Student: The target is PTS system transporter subunit IIB, with this sequence: MNKKIVAVCESERSLNSLKMAANDLGFDLVYEIQENDNIKNELSIYDIEDASIVLFVTSDSIESIEKIDRFIDREFYEVDPKYIIEDAKSIVSEILIDLN

The starting antibody Fv, numbered sequentially along its heavy (HC) and light (LC) chains, is: VH: EVQLVQSGAEVKKPGESLKISCKGSGYNFTGSNIGWVRQMPGKGLEWMGIIYPGDSDARYSPSFQGQVTISADKSITTAYLQWSSLKASDTAMYYCARTRSVFGPGILALWGQGTLVTVSS VL: DIVMTQTPLSSPVTLGQPASISCRSSQSLVDSFGDSQLSWLQQRPGQPPRLLIYEASKRASGVPDRFSGSGAGTDFTLKISRVEAEDVGVYYCMQLLQEPYTFGGGTKVEIK

The predicted pose of the binder on its target:
């Protein structure tokens, strides 16, 4: 079963770690990057509505995320980028098991 | 709004059992771990333990190991703190708190309102 | 267990003036990522604790910028740049480097 993860990342480095995990584990990844109040590759409403789970990869609280209202009523995980950079595959594997 | 709502105050006698609850609620509820903290009257805070809802595994401070049971029902995001035989020294305020993330250290980011447990003869 | 020592025990402060609270650990709180696992909590009278600072210096959501944390390793400081009436309460440091997690004894901030 191919799960879709929607990610909001604060950096290219953590995003690249997630991309590698997506390739290794075979899940669909759609993403945006938020840096200094700017959103790059902004997620569409369809991406968010279609997601199996939302993943916030931020070192700060999710209340600092731009346009957080798009994710109202969505189930989500928060994770500090350093753990994703260390081992995204392990973290995402745990999330995917939890979704079953 | 994400909230932790604890069960109401309890007045008990020594030797009685008790199970208090901590329920997460809100539209953006996500996976988190639940810690329990005791505050004896007029005293500071004591970390009792934490439960990882993903595998229902609980870890305890050595001071509380064997004294209480921490459990959870993952499907309703509810954690429990349970005594099989209360003592007068268990009189305290008990807080639950959810972690910022299930990944990394157990930073207690959101706290319940507390459950006052009074044990007296 | 890691022992956490807070000073002062009580800090009476004139409204609008700064307050400074110290926390010392019996051993280094630096984790494998180089971050100090030290949190600061606020407990207003009759209320549950509230997270103010994590990883020594990071403000939690909704915490005003008059609160700042500093320090690393074994010595940490919480500063309130301009104390307001709503800042009255007890402040606790908490280490999260290793279980069991342990708290300092608390510092009472009050308006004189």

Tutor: All structures and binding outcomes here are computational predictions, not laboratory measurements.

Student: What does HC p.Arg100Lys do together with LC p.Asp31Tyr?

Tutor: HC Arg100 hydrogen-bonds to the backbone of target Thr58, Ser59 and Asp60, while LC Asp31 grazes target Lys82. Predicted binding is greatly reduced, and no reliable pose emerges. Lysine keeps the charge but may not reproduce arginine's spread of hydrogen bonds, though either mutation could be responsible.

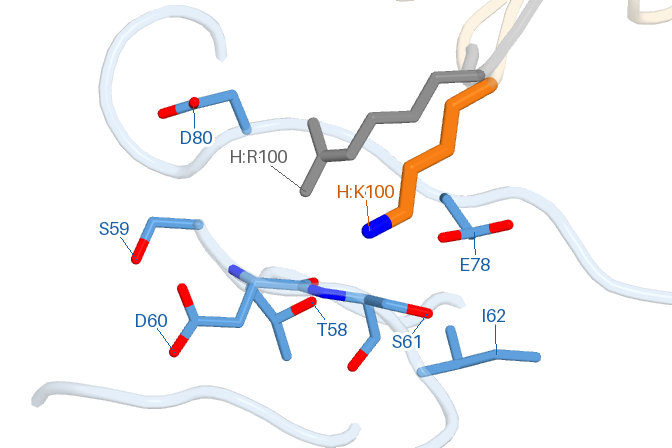
HC p.Arg100Lys is overlaid on the earlier pose near target Thr58, Ser59 and Asp60, with the old side chain gray, the new one orange and target residues blue. Throughout, dashed lines are the polar contacts of just the one model drawn; some don't hold up in repeat predictions, and the text doesn't count them.

Student: What about LC p.Ser61His?

Tutor: The serine only brushes target Ser61 and Glu63. Predicted affinity increases, making this mutant the incumbent, our best design so far. LC His61 packs against target Ser64 and hydrogen-bonds through its backbone to target Asp60. HC Pro105 and Leu110 also gain contacts with target Lys82 and Glu63, respectively. The ring probably fills space that serine leaves empty.

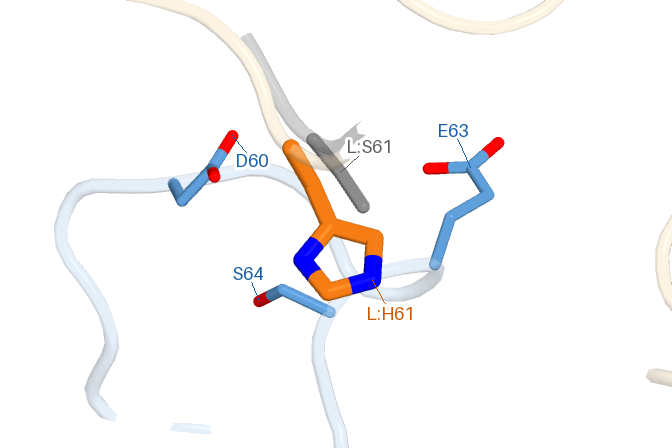
LC p.Ser61His appears near target Asp60, Glu63 and Ser64, with the old binder overlaid on the new pose.

Student: And HC p.Arg100Leu with HC p.Ile107Ala?

Tutor: In the incumbent, HC Arg100 bonds to the target backbone, lies against target Glu78 and forms a salt bridge with target Asp80. HC Ile107 rests on target Asp60. The pair is predicted to destabilize the complex severely. There is no trustworthy pose, but losing polar bonds and bulk together is a plausible cause.

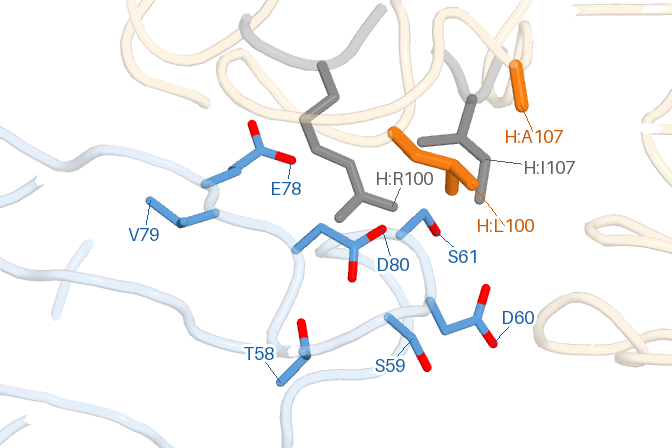
HC p.Arg100Leu and p.Ile107Ala are shown with target Thr58, Ser59, Asp60 and Asp80.

Student: How does HC p.Tyr27Arg fare with LC p.Glu55Leu?

Tutor: HC Tyr27 packs against target Ile62 and Phe76. LC Glu55 pairs with target Lys82, although it sits near the like charge of target Asp80. Predicted affinity decreases sharply. HC Arg27 touches target Asp73 instead, and LC Leu55 finds no steady partner. The lost hydrophobic packing and the lost salt bridge may both matter.

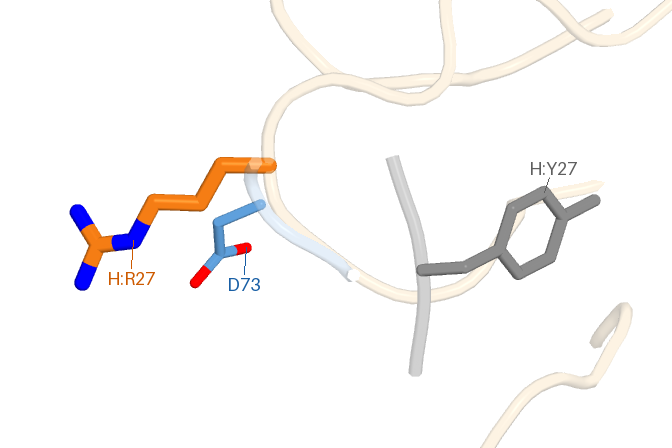
HC p.Tyr27Arg is shown beside target Asp73, with the old binder overlaid on the new pose.

Student: What happens with HC p.Arg100Leu alone?

Tutor: This removes the arginine that holds target Asp80 and the backbone of target Thr58 and Ser59. Predicted binding is strongly reduced. Leucine settles against target Asp60 and Ser61, but its side chain offers neither charge nor hydrogen bonds, which this acidic patch appears to need.

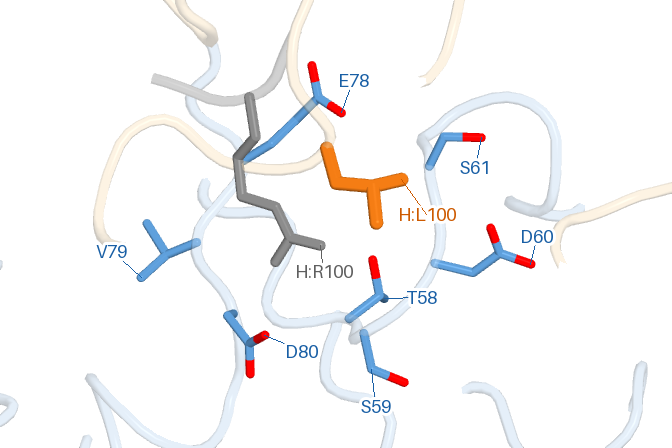
HC p.Arg100Leu is drawn among target Ser59, Asp60, Ser61 and Asp80.

Student: Suppose we combine HC p.Gly104Trp and HC p.Ala109Tyr?

Tutor: Both small CDR-H3 residues make only glancing contact, the glycine with target Asp80 and Tyr83, the alanine with target Ser61 and Glu63. There is a large decrease in predicted affinity. HC Trp104 meets target Ser59, Val79 and Asp80, while HC Tyr109 hardly engages. The pose shifts, and HC Tyr27 loses its hydrophobic partners, suggesting that the original arrangement cannot accommodate this bulk.

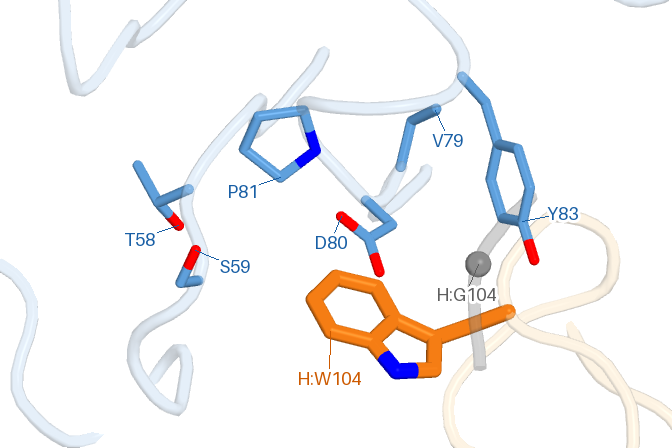
HC p.Gly104Trp is shown with target Ser59, Val79, Asp80 and Tyr83.

Student: What of HC p.Pro105Leu plus HC p.Ile107Thr?

Tutor: The proline lies against target Asp80, Lys82 and Tyr83, and the isoleucine against target Asp60. These mutations are predicted to destabilize the complex. HC Leu105 has no lasting contact, HC Thr107 just skims target Ser59 and Ser61, and HC Arg100 loses its salt bridge. Proline's rigidity may help position the loop, but its effect is not isolated.

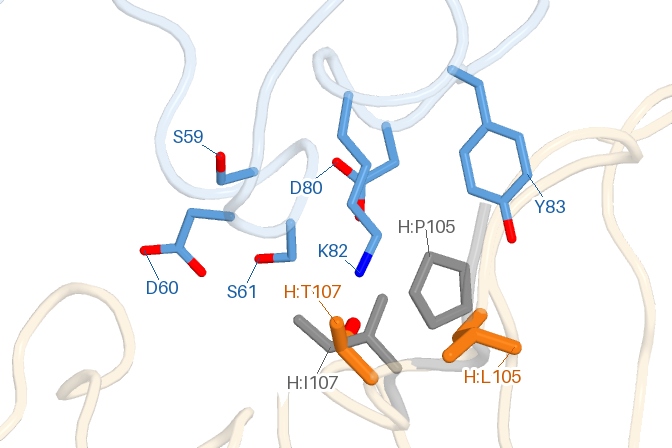
HC p.Pro105Leu and p.Ile107Thr appear with target Asp60, Asp80, Lys82 and Tyr83.

Student: And HC p.Ser101Met with LC p.Asp31Ile?

Tutor: HC Ser101 scarcely reaches target Glu78, while LC Asp31 forms a salt bridge with target Lys82 in the incumbent. Predicted binding is much reduced, with no dependable pose to inspect. Removing a charged partner of that lysine is one possible explanation.

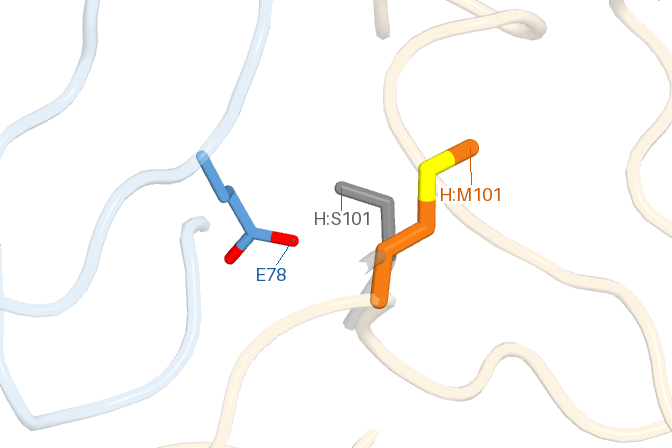
HC p.Ser101Met is overlaid on the earlier pose beside target Glu78.

Student: How about HC p.Arg100His and HC p.Pro105Ala?

Tutor: The arginine bonds to target Thr58, Ser59 and Asp80, and the proline touches target Asp80, Lys82 and Tyr83. Predicted affinity decreases. HC His100 makes no consistent contact, while HC Ala105 sits against target Glu78 and Val79. Histidine is shorter and mostly neutral, so it probably substitutes poorly for arginine.

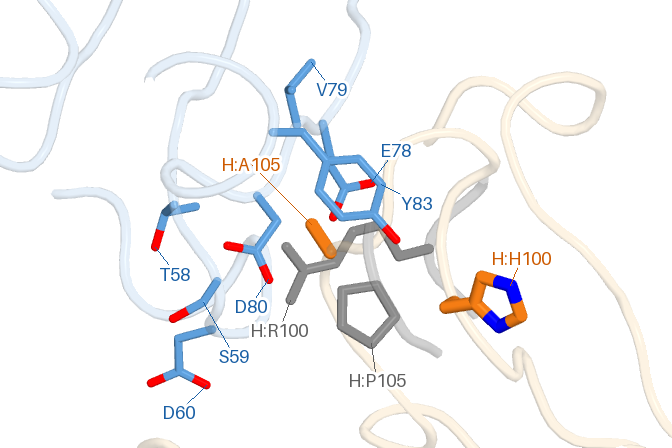
HC p.Arg100His and p.Pro105Ala are drawn with target Ser59, Glu78, Val79 and Asp80.

Student: What comes of HC p.Tyr27Met with HC p.Gly54Arg?

Tutor: The CDR-H1 tyrosine contacts target Ile62 and Phe76, and the CDR-H2 glycine has no stable partner. This mutant is predicted to stabilize the complex and becomes the incumbent, retaining LC His61. HC Met27 nestles among target Phe56, Ile68, Phe71 and Phe76, while HC Phe29 takes up target Ile62 and Phe76. HC Arg54 lies against target Tyr77 and forms a salt bridge with target Asp98. A flexible side chain in the hydrophobic patch and a new charge pair could each contribute.

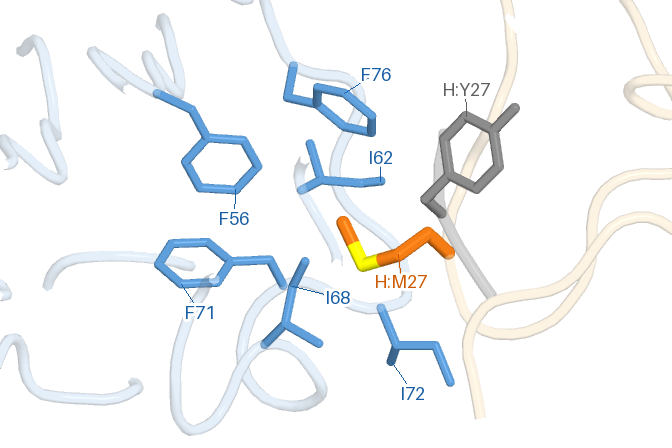
HC p.Tyr27Met is shown among target Phe56, Ile62, Ile68, Phe71 and Phe76.

Student: What about HC p.Arg54His with LC p.His61Gln?

Tutor: HC Arg54 engages target Tyr77 and Asp98, and LC His61 engages target Asp60 and Ser64. Predicted binding is reduced. LC Gln61 preserves its predecessor's contacts, whereas HC His54 loses the salt bridge and only grazes target Tyr77. That makes the HC mutation the likelier cause, without proving it.

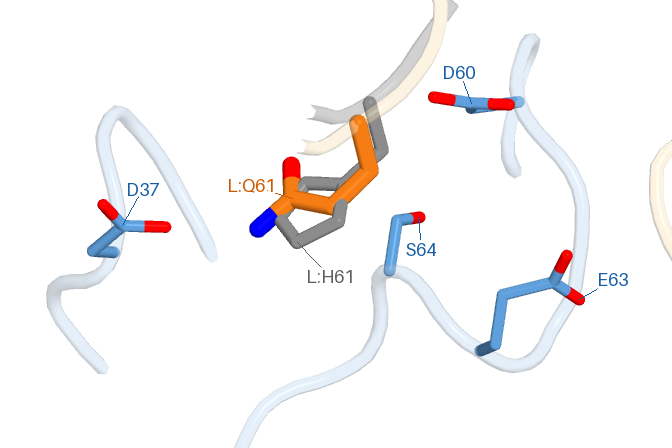
LC p.His61Gln appears with target Asp60, Glu63 and Ser64.

Student: How does HC p.Arg100Leu behave in this incumbent?

Tutor: Here the arginine bonds to the backbone of target Ser59, touches target Glu78 and pairs with target Asp80. Predicted affinity again decreases steeply, and the binder cannot be placed reliably. The contacts gained elsewhere apparently cannot compensate for this anchor.

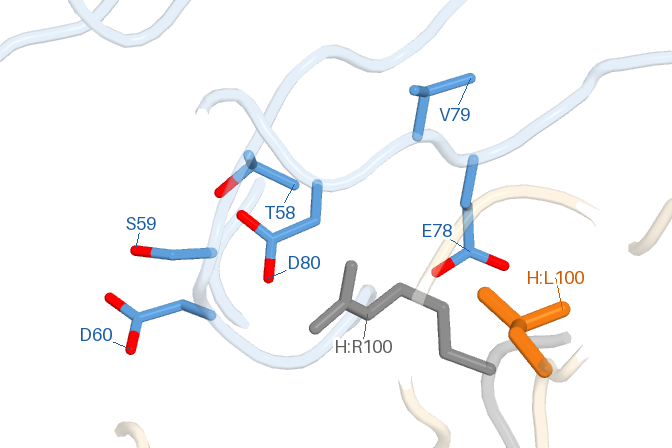
HC p.Arg100Leu is shown near target Ser59, Glu78 and Asp80.

Student: And HC p.Arg100Pro with the reversion LC p.His61Ser?

Tutor: The arginine has those same partners, and the histidine contacts target Asp60 and Ser64. Together the mutations are predicted to destabilize the complex greatly, leaving no credible pose. Proline cannot supply arginine's bonds and may distort the loop, while the reversion's share is unknown.

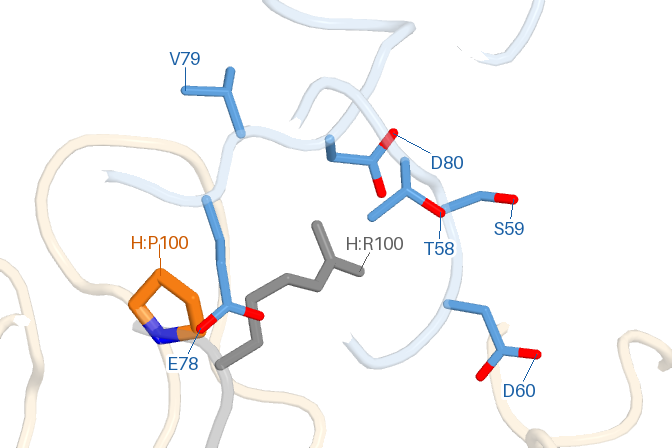
HC p.Arg100Pro is drawn with target Ser59, Glu78 and Asp80.

Student: What do HC p.Ser101Tyr and HC p.Val102Arg do?

Tutor: The serine now has no steady contact, and the valine rests on target Tyr77. Predicted binding is improved, so both mutations join the incumbent. HC Arg102 forms a salt bridge with target Glu94, while HC Tyr101 only brushes target Tyr77, Glu78 and Asp98. HC Tyr52 also gains hydrogen bonds to target Tyr77 and Asp98. Matching another acidic residue plausibly helps, although the tyrosine could act indirectly.

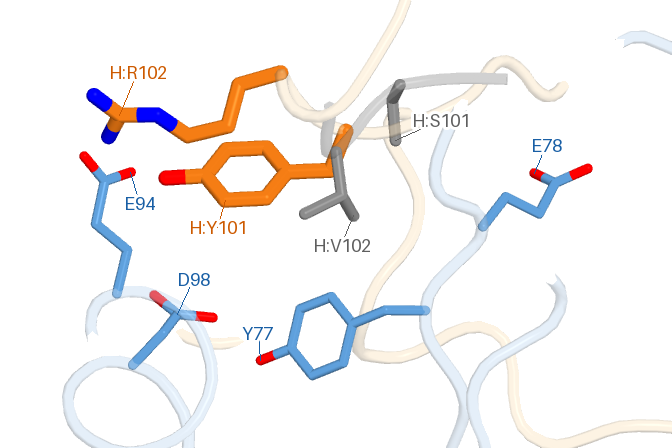
HC p.Ser101Tyr and p.Val102Arg appear with target Tyr77, Glu78, Glu94 and Asp98.

Student: What does the reversion HC p.Met27Tyr do alone?

Tutor: The methionine sits among target Phe56, Ile68, Phe71 and Phe76. Restoring tyrosine decreases predicted affinity. The pose shifts, HC Tyr27 finds no stable contact, and HC Phe29 leaves target Ile62 and Phe76. This isolates a benefit of methionine, probably because it bends into a space that suits a rigid ring less well.

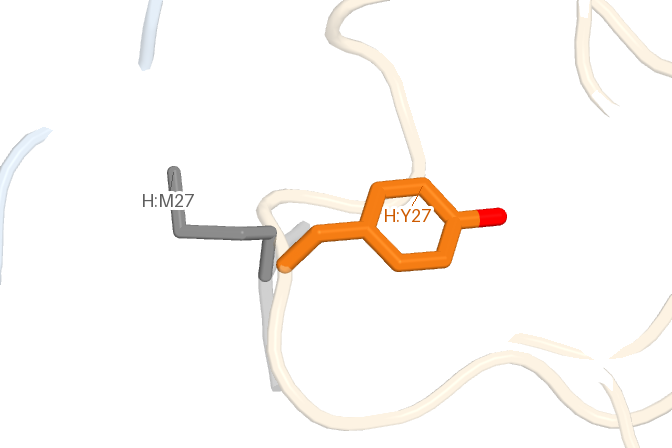
HC p.Met27Tyr is shown with the old binder overlaid on the new pose and no target residue near enough to draw.

Student: How about HC p.Gly26Leu with HC p.Phe103Val?

Tutor: HC Gly26 skims target Ile72 and Asp73. HC Phe103 packs against target Tyr77, Val79, Ile91, Glu94 and Ile95, and shares a backbone hydrogen bond with target Asp80. Predicted binding is drastically reduced. HC Leu26 gains packing with target Ile72 and a backbone bond to target Asp73, but HC Val103 reaches only target Tyr83 and Ile91. Valine likely underfills this largely hydrophobic site, though losing glycine's flexibility could also matter.

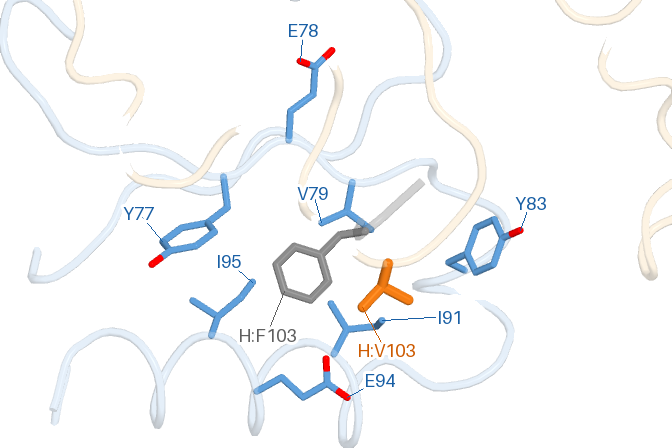
HC p.Phe103Val is drawn among target Tyr77, Val79, Tyr83, Ile91 and Ile95.

Student: What if HC p.Met27Tyr accompanies LC p.His61Ser?

Tutor: The methionine occupies the patch around target Phe56 and Phe71, and the histidine meets target Asp60 and Ser64. The double reversion is predicted to destabilize the complex. HC Tyr27 retains only target Ile68 and Phe76, HC Phe29 loses its packing, and LC Ser61 scarcely touches target Ser61. Looser fits at both sites would agree with the single mutants.

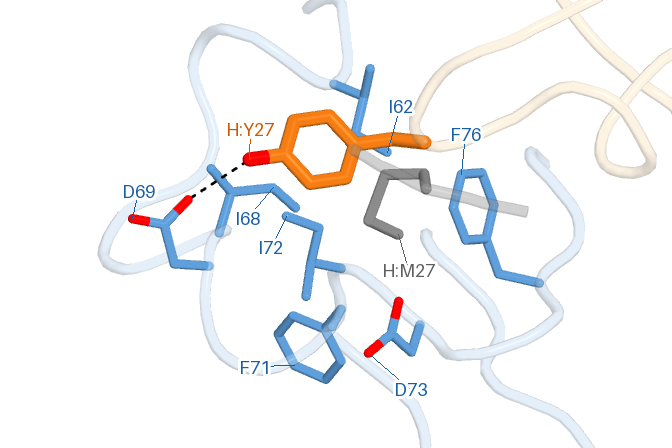
HC p.Met27Tyr appears with target Ile62, Ile68, Phe71 and Phe76.

Student: And HC p.Asn28Trp with LC p.Glu55Arg?

Tutor: HC Asn28 lies against target Asp73 and Glu75, and LC Glu55 pairs with target Lys82 near target Asp80. Predicted affinity decreases greatly. HC Trp28 reaches target Phe76, and LC Arg55 forms a salt bridge with target Asp80. However, HC Met27 loses target Phe56 and Phe76, and HC Phe29 loses target Ile62. Tryptophan may displace its neighbors, and the new salt bridge may not repay the old one.

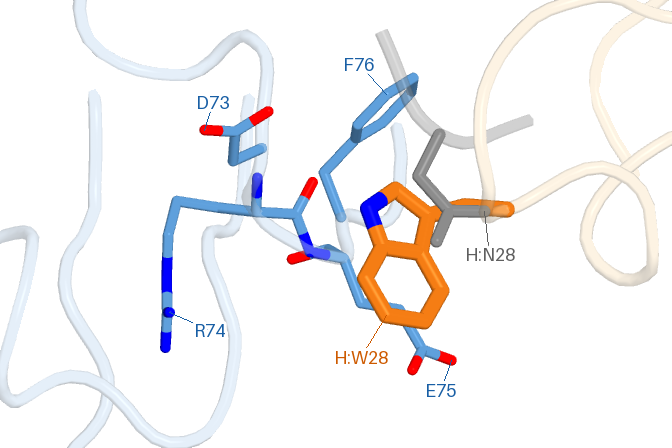
HC p.Asn28Trp is shown beside target Asp73, Arg74, Glu75 and Phe76.

Student: Which design is best overall?

Tutor: The incumbent carrying LC p.Ser61His with HC p.Tyr27Met, p.Gly54Arg, p.Ser101Tyr and p.Val102Arg. Its predicted binding is greatly improved over the start, and its interface is modelled with confidence. Its sequence is: VH: EVQLVQSGAEVKKPGESLKISCKGSGMNFTGSNIGWVRQMPGKGLEWMGIIYPRDSDARYSPSFQGQVTISADKSITTAYLQWSSLKASDTAMYYCARTRYRFGPGILALWGQGTLVTVSS VL: DIVMTQTPLSSPVTLGQPASISCRSSQSLVDSFGDSQLSWLQQRPGQPPRLLIYEASKRAHGVPDRFSGSGAGTDFTLKISRVEAEDVGVYYCMQLLQEPYTFGGGTKVEIK

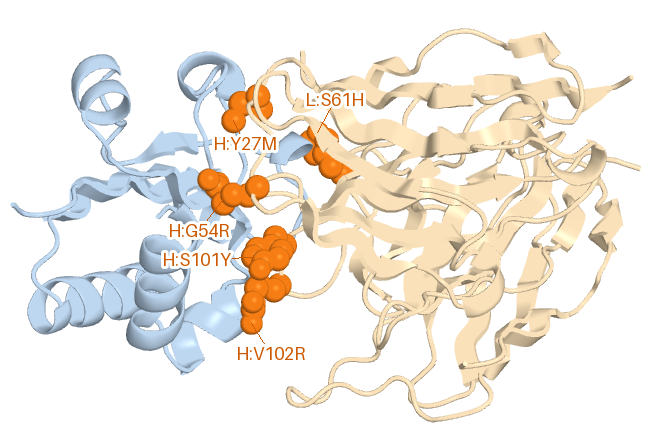
The whole final complex shows the target in pale blue, the binder in pale orange and the side chains that differ from the start as orange spheres.

Student: So what does this target want from a binder?

Tutor: The predictions favor arginines facing its acidic surface. The clearest case is HC Arg100, which also hydrogen-bonds to the backbone of target Thr58 and Ser59. HC Arg54 pairs with target Glu75 and Asp98, and HC Arg102 with target Glu94, though neither is assessed alone. Around target Lys82 the charges reverse, with LC Asp31, Asp35 and Glu55 as partners.

They also favor well-fitted packing: flexible methionine at HC position 27 among target Phe56, Ile68, Phe71 and Phe76, with HC Phe29 nearby, and histidine at LC position 61 against target Ser64. Paired mutations suggest keeping the large HC Phe103 against target Val79, Ile91 and Ile95, along with compact HC Gly104 and Pro105.

They disfavor replacing HC Arg100, removing the acidic partners of target Lys82, or crowding the loops with tryptophan. A new contact seems to help only when the main anchors stay in place.